Client: The target is the UPF0102 protein GSM42_05530 from Thermoactinomycetaceae.

Target sequence: MIDPRKETGRRGEDMAAGYLVSKGWELVARNWATNLGELDIVANDGLHVVFVEVRTTTSNQFGLGFQSVDYRKQQQVRRLATQFLQQQQMGDLPLRFDVISVLLSKERAFVDLQHLEGVF

Starting minibinder sequence: MKKLTKAEALAETKRELRRIMRIDERVIKKTGDEELAEILREFHRFFARKLEEVIEEERRDAQ

This is the structural model for those sequences.
């Protein structure tokens, strides 16, 4: 049985990636994983290597606030970013950590998106 | 710290929306990835609606 939350998360990530393409960013990697966890999207905005954490919700449609990334997750993402930069030999580029929150309907249709730059 | 006037903010938003939509149009035409193309068509429609809203707000602001 397919987990509905996994399908919703996948759709949210696809929407987030498409949004960054719409902004003219280069997608460097998606779902890059090690034993420490997973980086959702790694992108280049023309100035930075940007590590983007994607949050997806299907809660009600009246403008729920998007949750910040908690401290433990922030630390995990920073460790993963270090591994990524070493492995890809990109260690001298400026870094940034962003959050994209995606709101989908219960039918997984796109409703809205918020991109918070440099939030951790 | 200097802030944009309402008129300046609307003009800047309009320019950005048009830039994004042009990128969507270009990538849709060139990509072989139909799944990506469909996502970008959805964003293109979303941004078109936002652009219409900004244009209407400009008209109201200008009287």
């Amino acid at each position: 049985m397919i987990d509905p939350r996994k399908e919703t998360g996948r759709r949210g990530e696809d929407m987030a990636a498409g949004y960054l393409v719409s902004k003219g960013w280069e997608l460097v990697a998606r779902n890059w994983a090690t034993n420490l966890g997973e980086l959702d999207i790694v992108a280049n905005d023309g100035l930075h290597v940007v590590f983007v954490e994607v949050r997806t919700t299907t809660s009600n449609q009246f403008g729920l606030g998007f949750q910040s990334v908690d401290y433990r997750k922030q630390q995990q993402v920073r460790r993963l970013a270090t591994q990524f930069l070493q492995q890809q030999q990109m260690g001298d580029l400026p870094l940034r950590f962003d959050v994209i929150s995606v709101l989908l309907s219960k039918e997984r249709a796109f409703v809205d998106l918020q991109h918070l730059e440099g939030v951790f | 710290m200097k802030k944009l006037t309402k008129a300046e903010a609307l003009a800047e938003t309009k320019r950005e929306l048009r830039r994004i939509m042009r990128i969507d149009e270009r990538v849709i035409k060139k990509t072989g990835d139909e799944e990506l193309a469909e996502i970008l068509r959805e964003f293109h429609r979303f941004f078109a609606r936002k652009l219409e809203e900004v244009i209407e707000e400009e008209r109201r602001d200008a009287q």

Consultant: All structures and binding outcomes discussed here are computed predictions, not measurements.

Client: The first candidate is D24E+F43K. The binder's D24, on helix 1, hydrogen-bonds to target S22, while F43, on helix 2, nestles among target M15, G18, Y19, F110 and L113. What happens?

Consultant: The pair is predicted to destabilize the complex severely, and no reliable bound arrangement emerges. Putting a charged lysine into a largely nonpolar pocket is a likely cause, though its effect cannot be separated from that of D24E. The starting design remains the parent sequence, on which the next candidate is built.

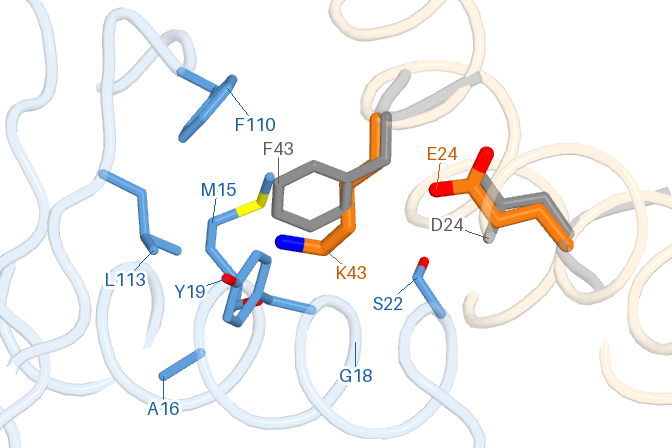
D24E+F43K is overlaid on the earlier pose near target M15, Y19, S22 and F110, with old side chains gray, new ones orange and target residues blue. The close-ups each come from a single predicted structure, whose polar contacts are dashed; some don't hold up in repeat predictions, and the text doesn't count them.

Client: What about F47N? This helix 2 phenylalanine rests against target Y19.

Consultant: Predicted affinity decreases sharply. N47 makes no lasting contact with the target, and the binder's F43 loses touch with target L113. A small polar amide probably cannot replace the broad surface that phenylalanine offers the tyrosine.

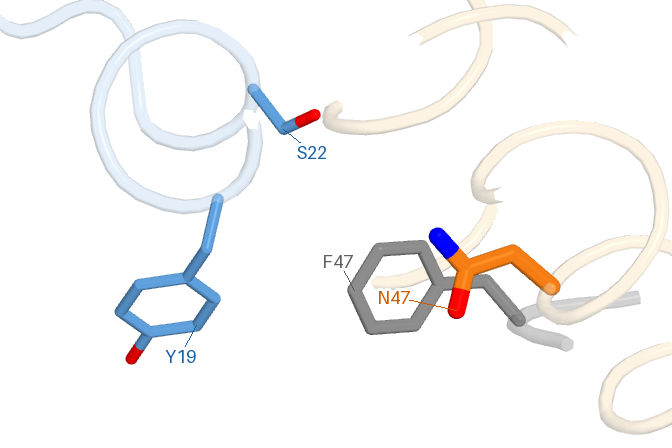
F47N is shown with target Y19 and S22.

Client: Next is E42Y, on helix 2. The glutamate forms a salt bridge with target R11, and both lies against target F110 and hydrogen-bonds to its backbone.

Consultant: This replacement is predicted to be highly damaging, leaving the binder without a dependable placement. Tyrosine has no negative charge to pair with the arginine, and its ring may also be too bulky for the site.

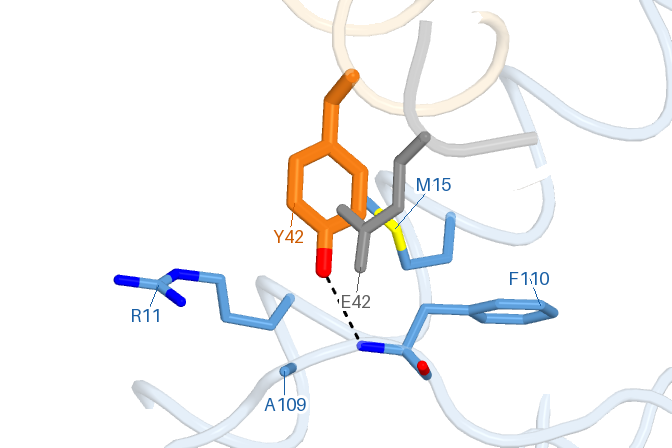
E42Y is shown with target R11, M15 and F110.

Client: How does L36R fare? The leucine, on helix 2, only grazes target G18.

Consultant: Predicted binding is greatly reduced, and the model cannot place the binder with confidence. Losing so faint a contact hardly explains that. Perhaps a long, charged arginine fits poorly this close to the target helix, or the leucine helps hold the binder's own helices together.

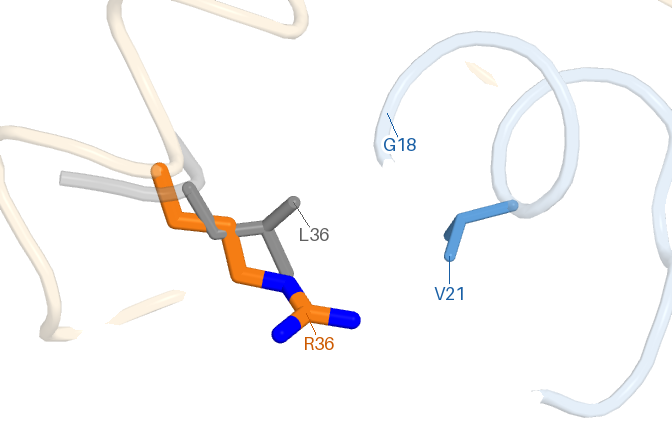
L36R appears beside target G18 and V21.

Client: And F46Y, where the helix 2 phenylalanine leans on target F110?

Consultant: It is predicted to stabilize the complex. Y46 keeps the contact with F110, and its hydroxyl adds a hydrogen bond to target D112. In this sequence, the gain plausibly comes from reaching a polar partner without giving up the ring. F46Y joins the parent sequence.

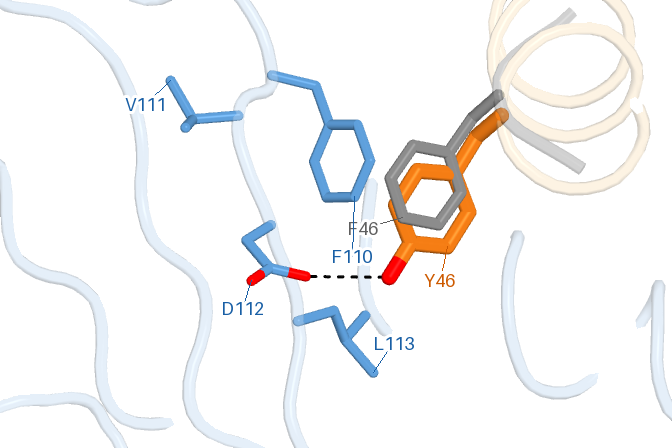
F46Y is shown along target F110, V111, D112 and L113.

Client: Now consider E42F+Y46L. The binder's E42 engages target R11 and F110, and Y46 meets target F110 and D112.

Consultant: Together they are predicted to be very harmful, and no trustworthy pose remains. Phenylalanine cannot form the salt bridge, and leucine has neither ring nor hydroxyl. The result for E42Y suggests that replacing the glutamate could be enough, so the effect of leucine alone stays unknown.

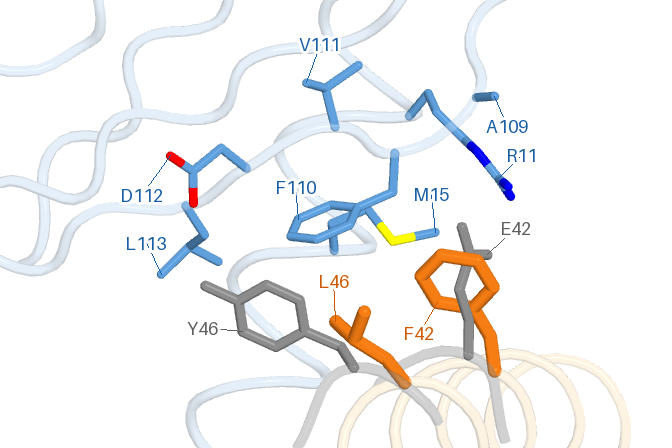
E42F+Y46L is shown with target R11, M15, F110 and D112.

Client: What of Y46I+F47V? The first ring contacts target F110 and D112, and the second target Y19.

Consultant: There is a large decrease in predicted affinity, with the bound geometry left uncertain. Isoleucine and valine cover less surface than the rings, and both branch at the beta carbon, next to the backbone, which suits helices less well. Either effect could contribute, at either position.

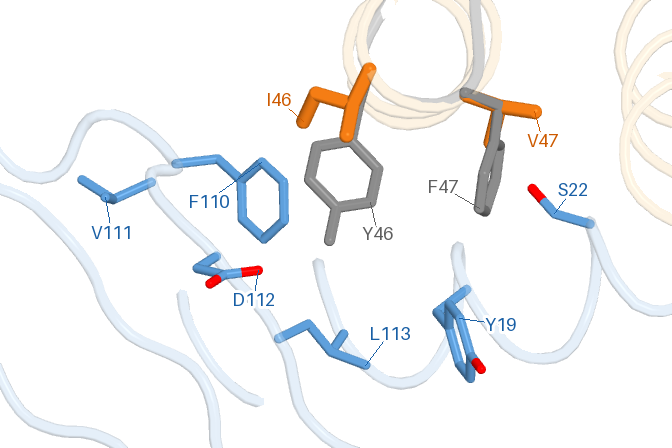
Y46I+F47V is laid onto the earlier pose near target Y19, S22, F110 and D112.

Client: Then comes E57Q, at a helix 2 position with no persistent target contact.

Consultant: Predicted binding is essentially unchanged. Q57 does not engage the target either, so the charge here seems to matter little. The parent sequence keeps E57.

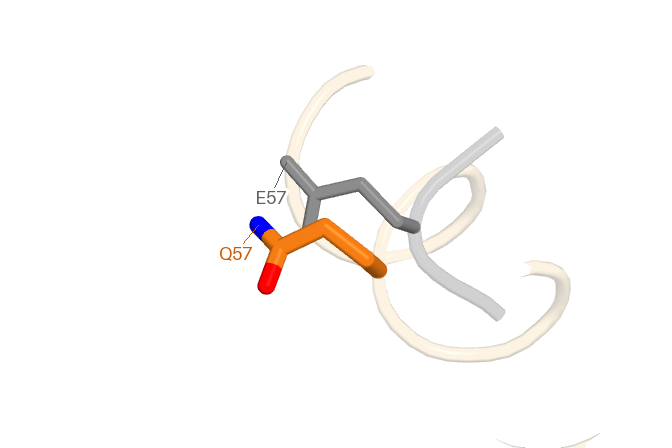
E57Q is shown with no target residue near enough to draw.

Client: What does I23L do? The isoleucine, on helix 1, sits against target S22.

Consultant: It is predicted to destabilize the complex strongly. L23 only brushes target V21, S22, K23 and G24, and the binder's V27 loses its contact with target V21. Leucine and isoleucine are the same size, so shape is the likely issue: moving the branch seems to loosen the seating of this stretch of helix.

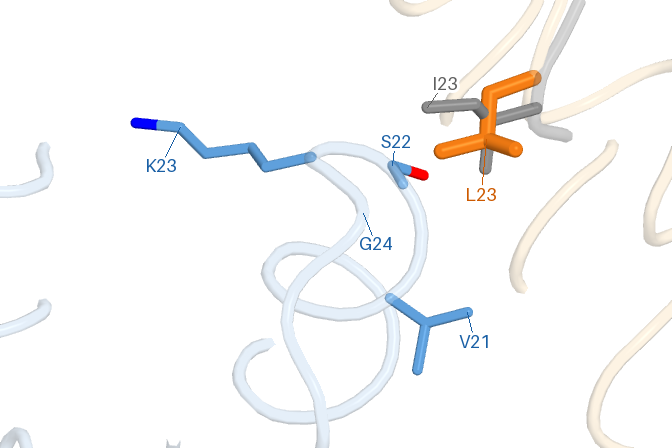
I23L appears with target V21, S22, K23 and G24.

Client: How about D24Y? The aspartate touches target S22 and hydrogen-bonds to it.

Consultant: Predicted affinity decreases steeply, and no convincing docked structure results. The likeliest reading is crowding, since a tyrosine ring needs much more room than aspartate where helix 1 meets the target helix.

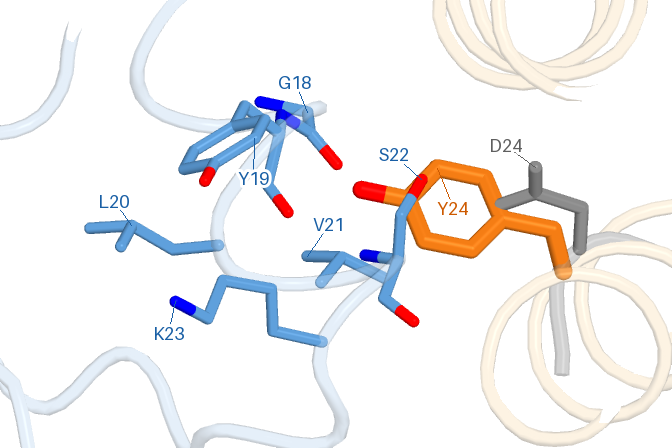
D24Y is overlaid on the earlier pose beside target residues G18 through K23.

Client: Next is I39V. This helix 2 isoleucine lies across target D14 and M15.

Consultant: Predicted binding is reduced, though less drastically than with D24Y. V39 still reaches M15 but no longer D14. Valine is one carbon smaller, and that extra reach probably lets isoleucine cover both residues.

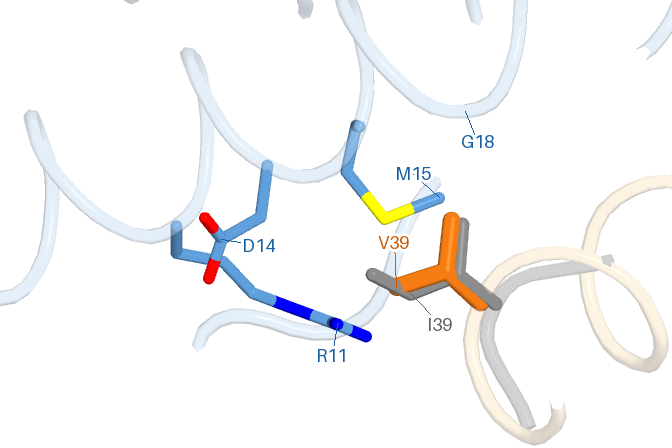
I39V is shown with target R11, D14, M15 and G18.

Client: And I20Q, on helix 1, where the isoleucine presses on target S22?

Consultant: This one is predicted to be advantageous. Q20 makes only glancing contact with target Y19, S22 and K23, so the contacts do not explain the gain. A flexible side chain without a beta branch may simply sit more comfortably here. The parent sequence now carries I20Q+F46Y.

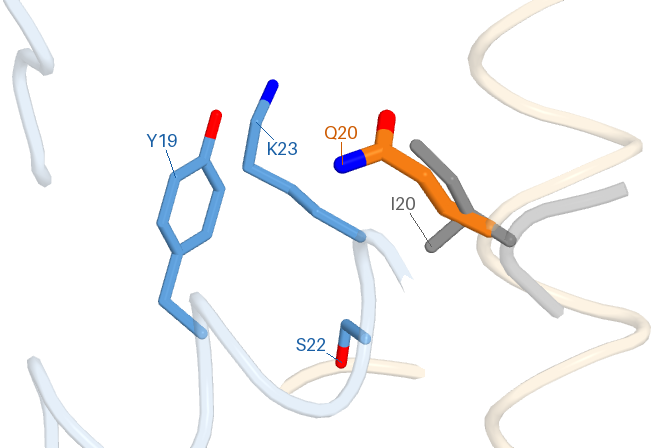
I20Q is shown with target Y19, S22 and K23.

Client: What about K2R, in a loop at the binder's start, where the lysine has no regular partner on the target?

Consultant: It is predicted to be harmless, with no real gain. R2 keeps the positive charge and likewise stays off the target, which probably accounts for the result. K2 is retained.

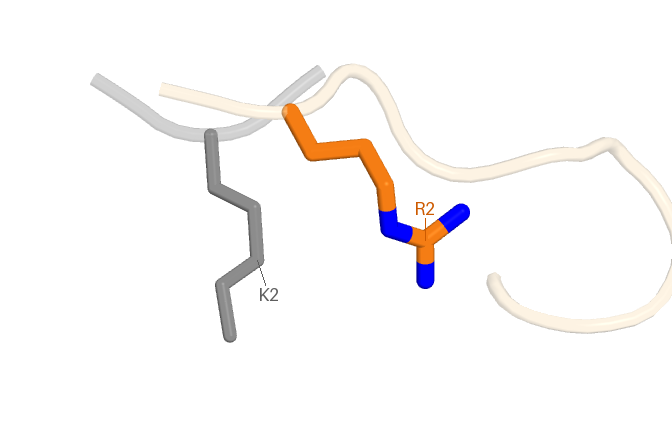
K2R is shown without target residues, as none lies close enough.

Client: And R49K? That helix 2 arginine makes no sustained contact with the target.

Consultant: Predicted affinity stays about level. The lysine finds no steady partner either, and exchanging one long basic residue for another presumably alters little. The parent sequence keeps R49.

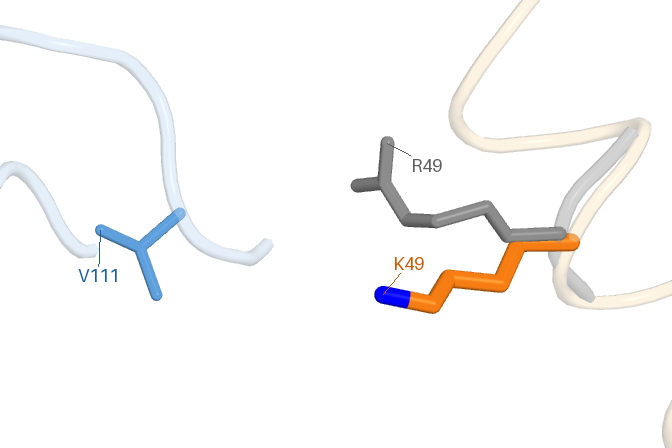
R49K appears with target V111.

Client: Now take L40F+F43Y, both on helix 2. L40 contacts target G18 and V21, and F43 occupies the pocket of target M15, G18, Y19, F110 and L113.

Consultant: The combination is predicted to be severely damaging, and the binder has no well-defined position. Both residues face target G18, whose lack of a side chain lets a helix come close. Enlarging them may push the helices apart or bury an unpaired hydroxyl, but neither replacement can be blamed individually.

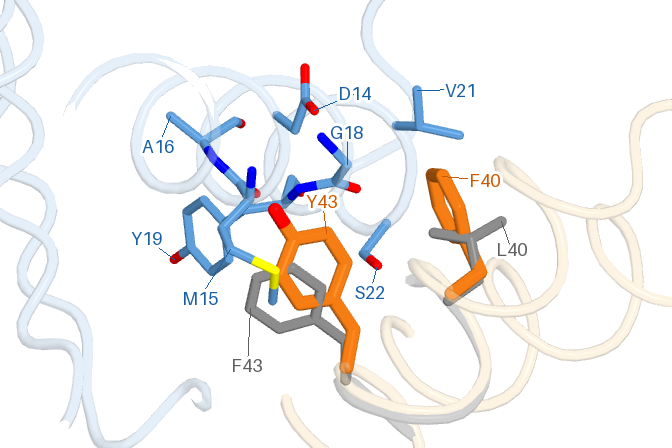
L40F+F43Y is laid onto the earlier pose near target M15, G18, Y19 and V21.

Client: What does F43S do by itself, with the phenylalanine starting in that same pocket?

Consultant: It greatly reduces predicted binding, and no credible pose is found. Serine is small and polar, so it would probably leave the pocket mostly empty and forfeit the benefit of burying nonpolar surface.

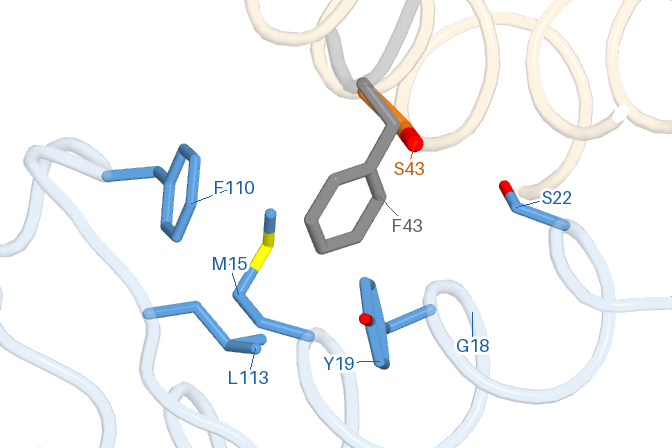
F43S is overlaid on the earlier pose among target M15, G18, Y19, F110 and L113.

Client: Next is D24S+F43L. Again, D24 hydrogen-bonds to target S22, and F43 touches target M15, G18, Y19, F110 and L113.

Consultant: Predicted affinity increases, and both replacements enter the parent sequence. L43 keeps the pocket contacts except L113, while S24 merely skims target S22. Elsewhere, the binder's Q20 gains a hydrogen bond to target S22 and a contact with target K23, and Y46 gains a hydrogen bond to the backbone of target L113. The binder's L40 loses target V21.

The smaller side chains may let the binder settle a little differently, with leucine still nonpolar enough for the pocket and Q20 taking over the bond to S22. Neither replacement appears alone, so the credit belongs to the pair.

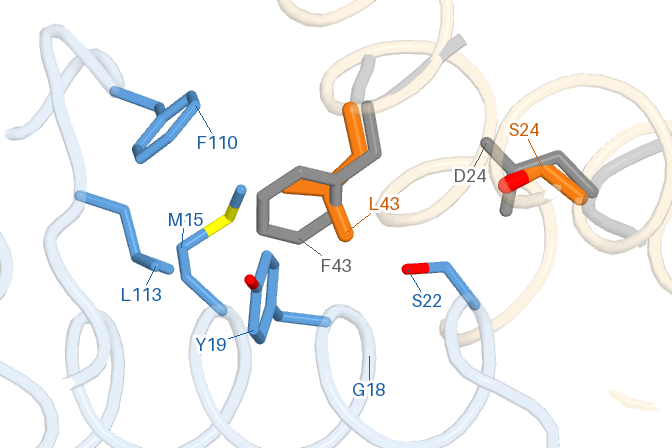
D24S+F43L is shown with target M15, G18, Y19, S22, F110 and L113.

Client: How does Q20M compare? The glutamine now hydrogen-bonds to target S22 and rests against both it and target K23.

Consultant: It is predicted to be tolerated, with about the same result as the parent sequence. M20 lacks the hydrogen bond but lies along target Y19, S22 and K23, so wider packing may make up the difference. Like glutamine, methionine is flexible and has no beta branch. Q20 stays.

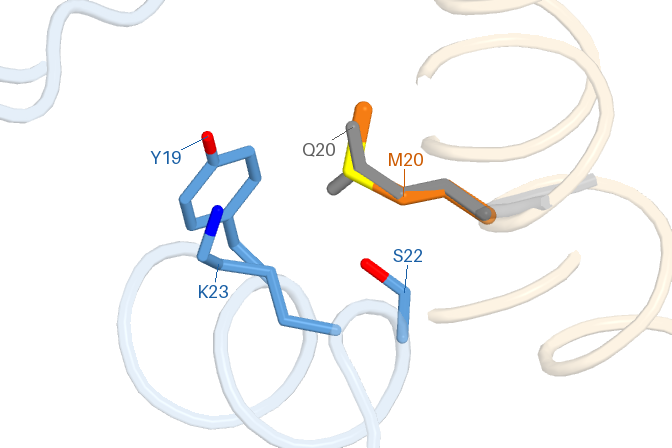
Q20M appears with target Y19, S22 and K23.

Client: And Y46F? The tyrosine contacts target F110 and D112, with hydrogen bonds to D112 and to the backbone of target L113.

Consultant: Predicted binding is practically unchanged. F46 still lies against F110 and D112, without the hydrogen bonds. The hydroxyl is predicted to be helpful in the starting design yet dispensable here, so its value may depend on the surrounding replacements. The contacts do not show why. Y46 is kept.

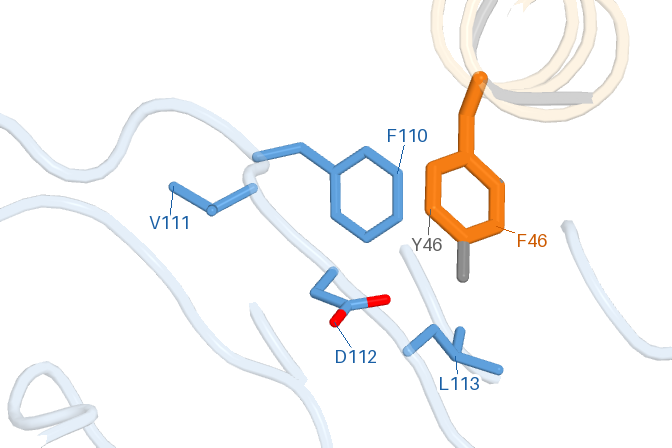
Y46F is shown along target F110, V111, D112 and L113.

Client: Which design comes out best overall?

Consultant: The one carrying I20Q+D24S+F43L+F46Y. Its predicted binding is greatly improved over the start, and its interface is modelled with confidence.

Final sequence: MKKLTKAEALAETKRELRRQMRISERVIKKTGDEELAEILRELHRYFARKLEEVIEEERRDAQ

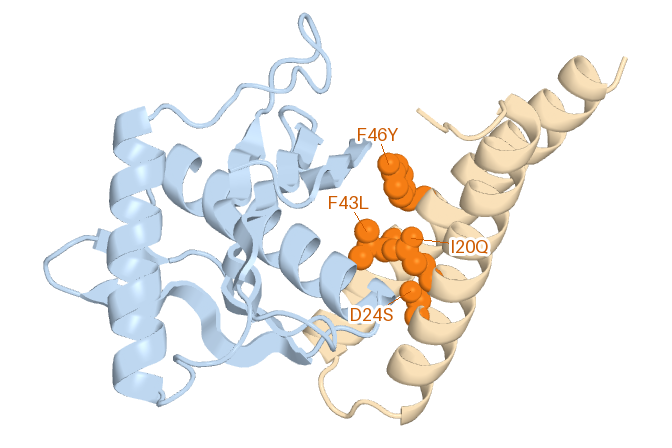
The whole final complex is shown with the target pale blue, the binder pale orange and side chains that differ from the start as orange spheres.

Client: What does this target want from a binder?

Consultant: The predictions favor a closely fitted nonpolar face on helix 2. Position 43 needs a hydrophobic side chain, leucine or phenylalanine, among target M15, G18, Y19 and F110. Around it, the binder's I39 covers target D14 and M15, L40 sits over target G18, and F47 meets target Y19 and S22. Position 46 suits an aromatic ring against target F110 and D112, with the hydroxyl optional in the final setting. Glutamate is favored at 42, paired with target R11.

On helix 1, they favor a good fit around target S22: isoleucine at 23, flexible glutamine or methionine at 20, and a small residue at 24, where serine has support only alongside L43. The binder's R19 bonds to the backbone of target K23 and V27 touches target V21, though no candidate varies them.

They argue against bulk at 24, arginine at 36, aromatics at 42, small polar residues at 43 or 47, and enlarging 40 and 43 together. Conservative replacements at 2, 49 and 57 make little difference, but within the interface even changes as subtle as I23L and I39V lower predicted affinity.